The site on this Peptidase M15A C-terminal domain-containing protein poses a mixed chemical problem: a binder has to cover phenylalanine and proline rings while accommodating the charges, hydroxyls and loop backbone around them. The binder here is a nanobody. None of its versions has been made or assayed, and all structures and binding effects are computed.

Target sequence: MKYFSTFEFDSPDSPGSGMKMDLGFLKMLDKAREVADIPFVITSGYRTPQYNDRVGGVDGSAHTRGFAADIACRDSVSRYNIIKSLQVAGFTRIGIASTFIHVDNDPDKPQEVIWVY

Starting nanobody: QWQLVESGGGLVQAGGSLRLSCTASGFTVSSYAVGWYRQTAGNEREWVAFINSDDDIGYADSVKGRFTISRDNAKNTVYLQMNSLKPEDTAVYYCATKAPSEDDPGQTKTYWGQGTPVTVSS

Here is the predicted structure of the unmutated complex.
Amino acid sequence: MKYFSTFEFDSPDSPGSGMKMDLGFLKMLDKAREVADIPFVITSGYRTPQYNDRVGGVDGSAHTRGFAADIACRDSVSRYNIIKSLQVAGFTRIGIASTFIHVDNDPDKPQEVIWVY
Amino acid sequence: QWQLVESGGGLVQAGGSLRLSCTASGFTVSSYAVGWYRQTAGNEREWVAFINSDDDIGYADSVKGRFTISRDNAKNTVYLQMNSLKPEDTAVYYCATKAPSEDDPGQTKTYWGQGTPVTVSS
Repeated sequence: MKYFSTFEFDSPDSPGSGMKMDLGFLKMLDKAREVADIPFVITSGYRTPQYNDRVGGVDGSAHTRGFAADIACRDSVSRYNIIKSLQVAGFTRIGIASTFIHVDNDPDKPQEVIWVY
Repeated sequence: QWQLVESGGGLVQAGGSLRLSCTASGFTVSSYAVGWYRQTAGNEREWVAFINSDDDIGYADSVKGRFTISRDNAKNTVYLQMNSLKPEDTAVYYCATKAPSEDDPGQTKTYWGQGTPVTVSS
């Protein structure tokens, strides 16, 4: 990866677990980061099933399979740029929160969706 | 405000030992996972070891059997005992933890120490 190290994606309860991220996902995220040309601060990446339950995540969350990341985002300009760049990189699943953007490439979930939390 | 401060790095001969310390302030070290990482020039930081709030411990294959992680809750400190040191262990060593966000519990912020350099001479 050009822009990320796997530790950025560690589940908080298991340092080193970022090695479980899907390589295809990471390649796409790396492309999005290059297009955006701003830092992506990863606020959630891989989640162990135990940690996912602890934070109220849904069963089958893309985070538990290494297909997802949440990117810090608190302002309108960055939000626009990040969303655009994720789409250019080929992502078709994007969730928008007030403080972050969720992205995943989980093939088992509905495609071509943007949702709000 | 959460802080981590590493100490104990230095110059040591191959085969020697060092004990690194990671002292936390602003949070209770036993309530969160703390990881040790190391970085050589021109390379990504690599994970070395962790201890978490359930007292689970893990080691990278390259250090297993030589390094031991431990925690002293009274001193709010995590230790990395490094034995049988090799020149390839030369790196800057960092400790880190991920704090849950107050706004969104499923989100985290990573806190890093400043790093402590370790040089292992042959």

Numbering runs sequentially along each chain, without an antibody scheme. At the start, the nanobody's framework, CDR1 and CDR2 meet the target between S5 and G16, while CDR3 extends from target D10 and P12 to T43, D70, R74, T99 and F100. Each candidate is built on and compared with the baseline, the best design so far.

The first candidate, D104H, replaces a CDR3 aspartate that hydrogen-bonds to target T99. It is predicted to bind more tightly. The histidine gives up that bond and rests against target F100, so contact between rings may be worth more here than the polar link. H104 joins the baseline.

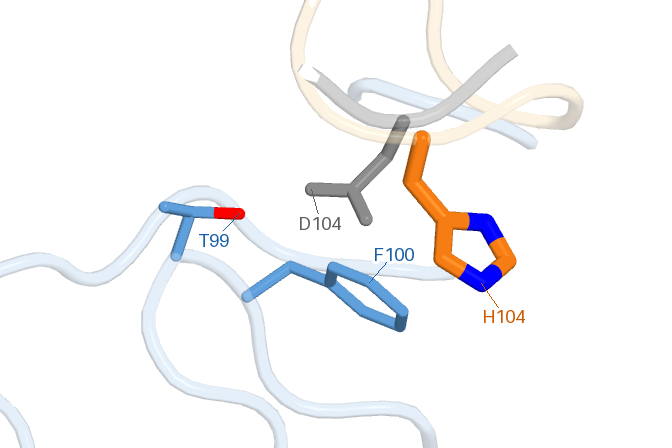
D104H beside target T99 and F100, with the old side chain in gray, the new one in orange and target residues in blue. These views use one predicted model apiece and draw its polar contacts as dashes; the discussion ignores those that don't recur across predictions.

Q107Y changes a CDR3 glutamine that hydrogen-bonds to target T43 and D70 and lies against both, as well as F100. The candidate scores far below the baseline. Tyrosine keeps only a contact with T43, and the backbone of binder G106 loses its bond to target S44. The ring apparently cannot stand in for the amide's hydrogen bonds.

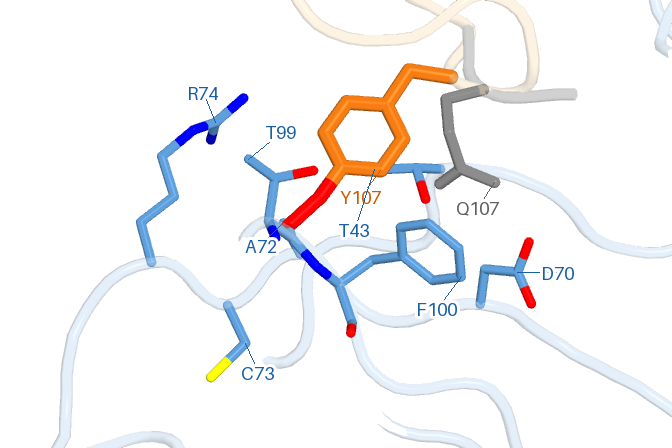
Q107Y among target residues including T43, D70, R74 and F100.

In CDR2, F50M replaces a phenylalanine that sits against target S14 and P15. By the model, this candidate is less likely to bind. Methionine reaches P15 but not S14, which suggests that a flexible chain covers this loop less well than the phenyl ring.

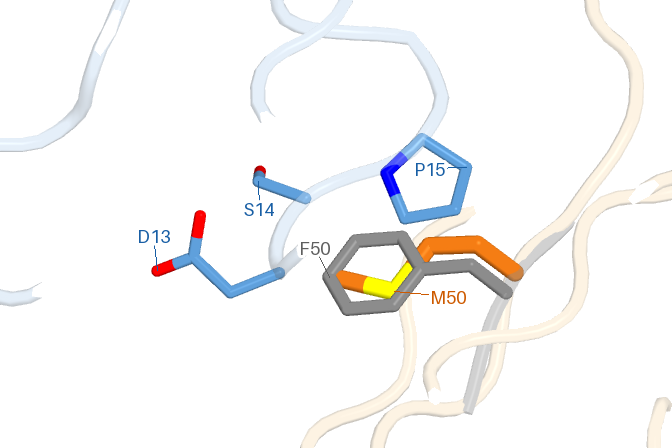
F50M next to target D13, S14 and P15.

Q107S puts a short hydroxyl side chain in place of the glutamine that links target T43, D70 and F100. The mutation is computed to be strongly unfavorable. Serine touches only T43. Binder H104 gains a hydrogen bond to target D70, and the binder's G106 backbone switches from target S44 to Y51, but these adjustments do not seem to replace the glutamine's contacts.

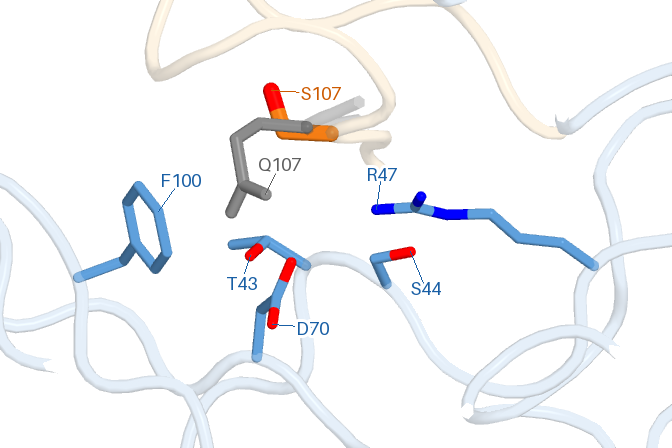
Q107S with target T43, S44, R47, D70 and F100.

G106R adds a long, charged side chain to a CDR3 glycine whose backbone bonds to target S44. It scores above the baseline. In place of that bond, the arginine lies along target R47 and V55 and hydrogen-bonds to the backbone of V55 and G56. The added contact probably outweighs the cost of approaching the positive R47. The baseline now carries D104H+G106R.

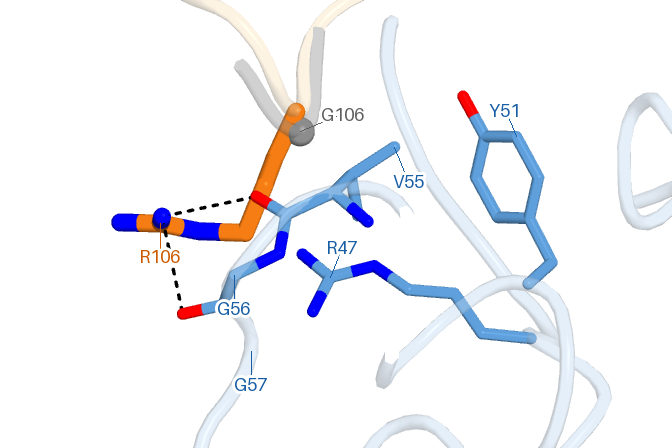
G106R alongside target R47, Y51, V55, G56 and G57.

K98L exchanges a CDR3 lysine, in contact with target D10 and P12, for a branched hydrocarbon. The candidate is predicted to bind much more weakly. Leucine touches the same residues, though binder R106 loses its bond to the target G56 backbone. The contacts hardly explain so large a drop; losing a positive charge near the acidic D10 may contribute.

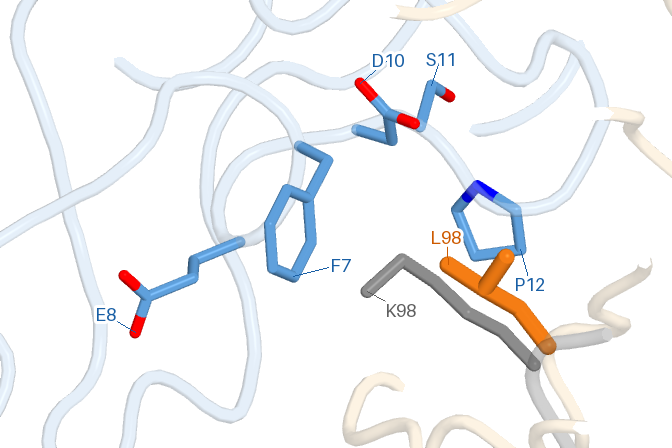
K98L near target F7, E8, D10 and P12.

R106D reverses the charge of the arginine that meets target R47, V55 and G56. It scores about level with the baseline. Aspartate forms a salt bridge with R47 and still touches V55, but it lacks the backbone bonds and sits near the negative target D70. Binder D103 also loses its salt bridge to target R74 and its contact with T99. Gains and losses appear to cancel, and R106 stays.

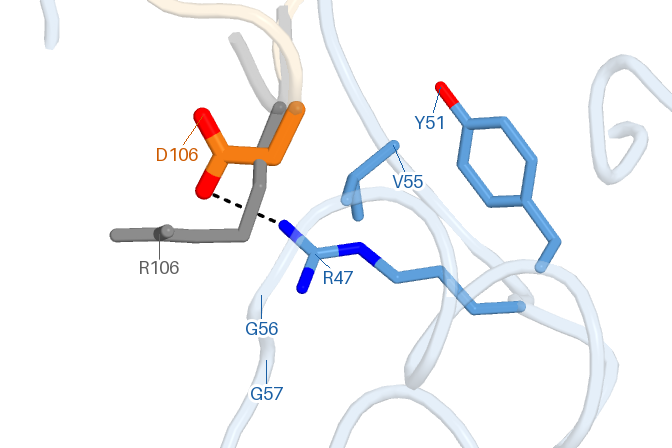
R106D with target R47, Y51, V55, G56 and G57.

F50V places a small, branched side chain where the binder's phenylalanine covers target S14 and P15. By the model, it is far less likely to bind. No reliable arrangement of the complex emerges, so its contacts cannot be read. Valine may simply be too short to cover the loop.

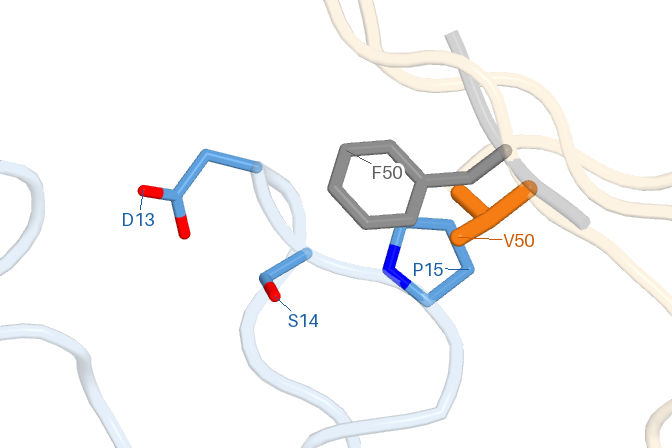
The site of F50V, with target D13, S14 and P15.

Q107A trims the glutamine that contacts target T43, D70 and F100 to a methyl group. This is computed to be unfavorable. Alanine touches T43 alone, without hydrogen bonds. Binder K98 gains a bond to the target F7 backbone, while binder E44 loses its bond to target S5 and binder D103 leaves target T99. The missing amide is again the likely cause.

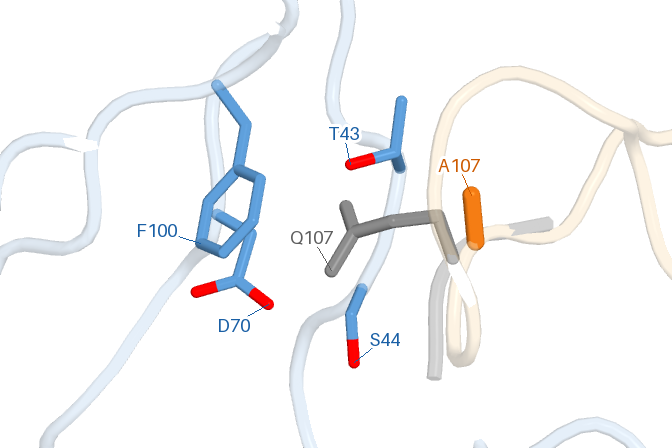
Q107A beside target T43, S44, D70 and F100.

N52H alters a CDR2 asparagine that hydrogen-bonds to the backbone of target D13. The candidate scores far below the baseline. The model cannot place it on the target with confidence. One possibility is that the larger ring does not fit where the compact amide meets the backbone.

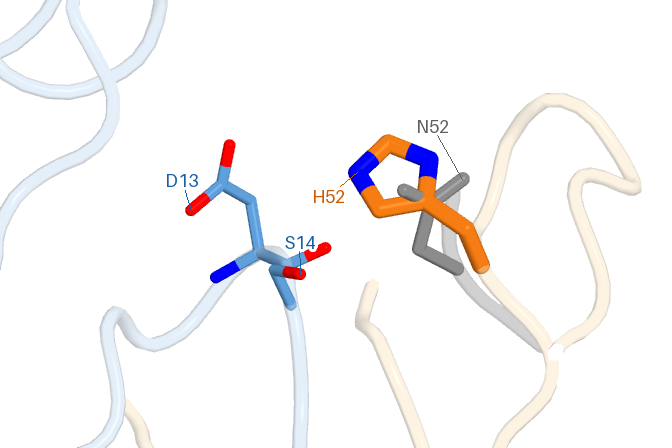
The site of N52H, with target D13 and S14.

K98N substitutes a short, neutral amide for the lysine against target D10 and P12. It is predicted to bind far more weakly. Asparagine retains P12 and loses D10. Together with the leucine result, this suggests that the position needs lysine's length, its charge, or both.

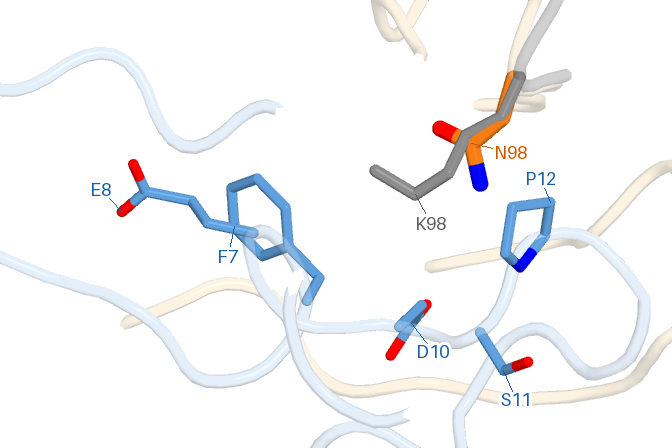
K98N near target F7, E8, D10 and P12.

Q107Y comes up again, now with R106 next to the glutamine that joins target T43, D70 and F100. The mutation is computed to be highly unfavorable. This time the complex has no dependable geometry. The new neighbor evidently does not make tyrosine an acceptable substitute.

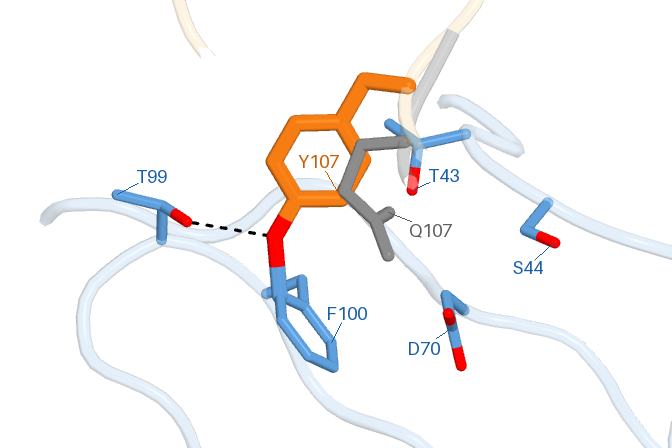
The site of Q107Y, with target T43, S44, D70, T99 and F100.

In CDR1, G35Y puts an aromatic ring on a glycine that only grazes target P15. This candidate is much less likely to bind, by the model. Its placement is uncertain, but a plausible reading is that the glycine leaves room for the target's proline loop and tyrosine crowds it.

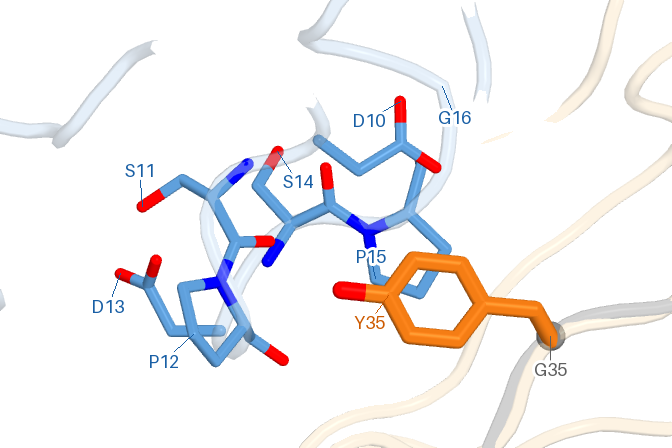
G35Y laid onto the baseline's pose, with target residues D10 through G16.

F50W enlarges the binder ring that rests on target S14 and P15. It scores far below the baseline. Tryptophan contacts P15 and hydrogen-bonds to its backbone, but loses S14. Binder W47 gives up its own bond to that backbone, and binder R106 its bond to the target V55 backbone. The larger ring probably shifts how the nanobody sits.

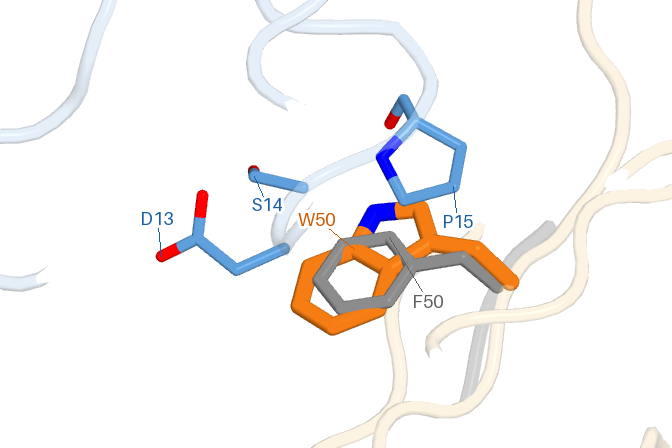
F50W next to target D13, S14 and P15.

G35H introduces a polar ring at the glycine that skims target P15. The candidate is predicted to bind much more weakly. As with tyrosine, the model settles on no trustworthy complex, consistent with there being too little room for a ring.

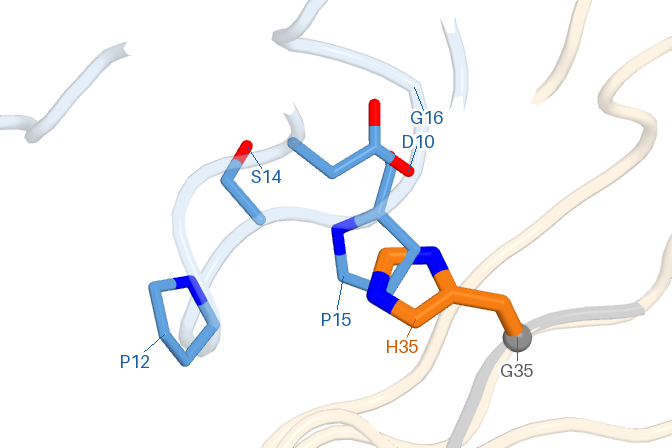
G35H superimposed on the baseline's pose, with target D10, P12, S14, P15 and G16.

Q107K brings a positive charge to the position where glutamine bonds to target T43 and D70 and touches F100. It is computed to be strongly unfavorable. Lysine contacts T43, forms no salt bridge with D70 and ends up near the positive target R74. Binder K98 gains bonds to the backbone of target E8 and D10, while binder D103 loses contact with target T99. Repulsion may compound the loss of the amide's bonds.

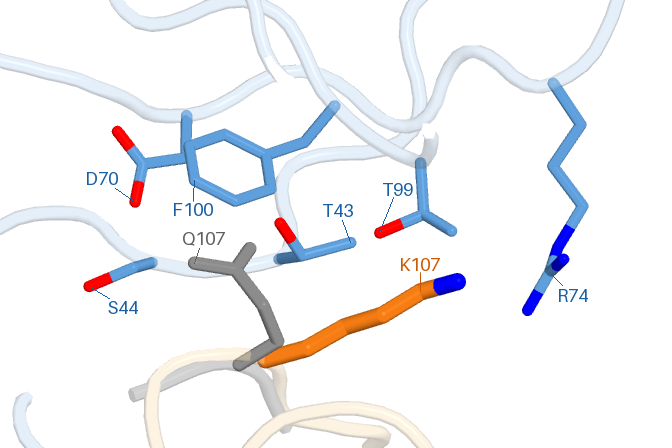
Q107K among target T43, D70, R74, T99 and F100.

The best design overall is D104H+G106R. It scores far above the starting nanobody, and its interface is predicted with moderate confidence.

Final nanobody: QWQLVESGGGLVQAGGSLRLSCTASGFTVSSYAVGWYRQTAGNEREWVAFINSDDDIGYADSVKGRFTISRDNAKNTVYLQMNSLKPEDTAVYYCATKAPSEDHPRQTKTYWGQGTPVTVSS

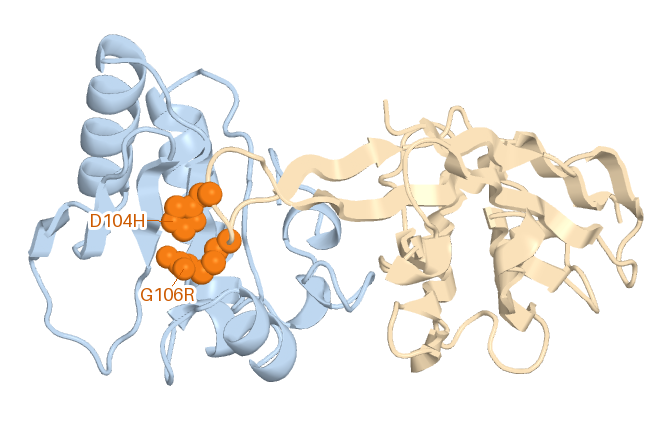
The whole final complex, with the target in pale blue, the binder in pale orange and the side chains from D104H+G106R as orange spheres.

The predictions favor a binder that fits closely around the target's loop from D10 to G16. That means phenylalanine at binder position 50 against target S14 and P15, asparagine at 52 for the D13 backbone, lysine at 98 beside D10 and P12, and glycine at 35 near P15. Binder Y37, R45 and W112 cover target F7, and binder A33 and W47 meet target P15, although no candidate probes these positions.

Across the rest of the site, the predictions favor glutamine at binder position 107 to bridge target T43 and D70, and histidine over aspartate at 104, next to target F100. Binder position 106 seems to benefit from a side chain that reaches target R47 and V55, with arginine and aspartate faring alike. The model argues against rings at binder positions 35 and 52, against slimming or enlarging F50, against shorter neutral replacements for K98, and against trading the Q107 amide for a small, aromatic or positive side chain.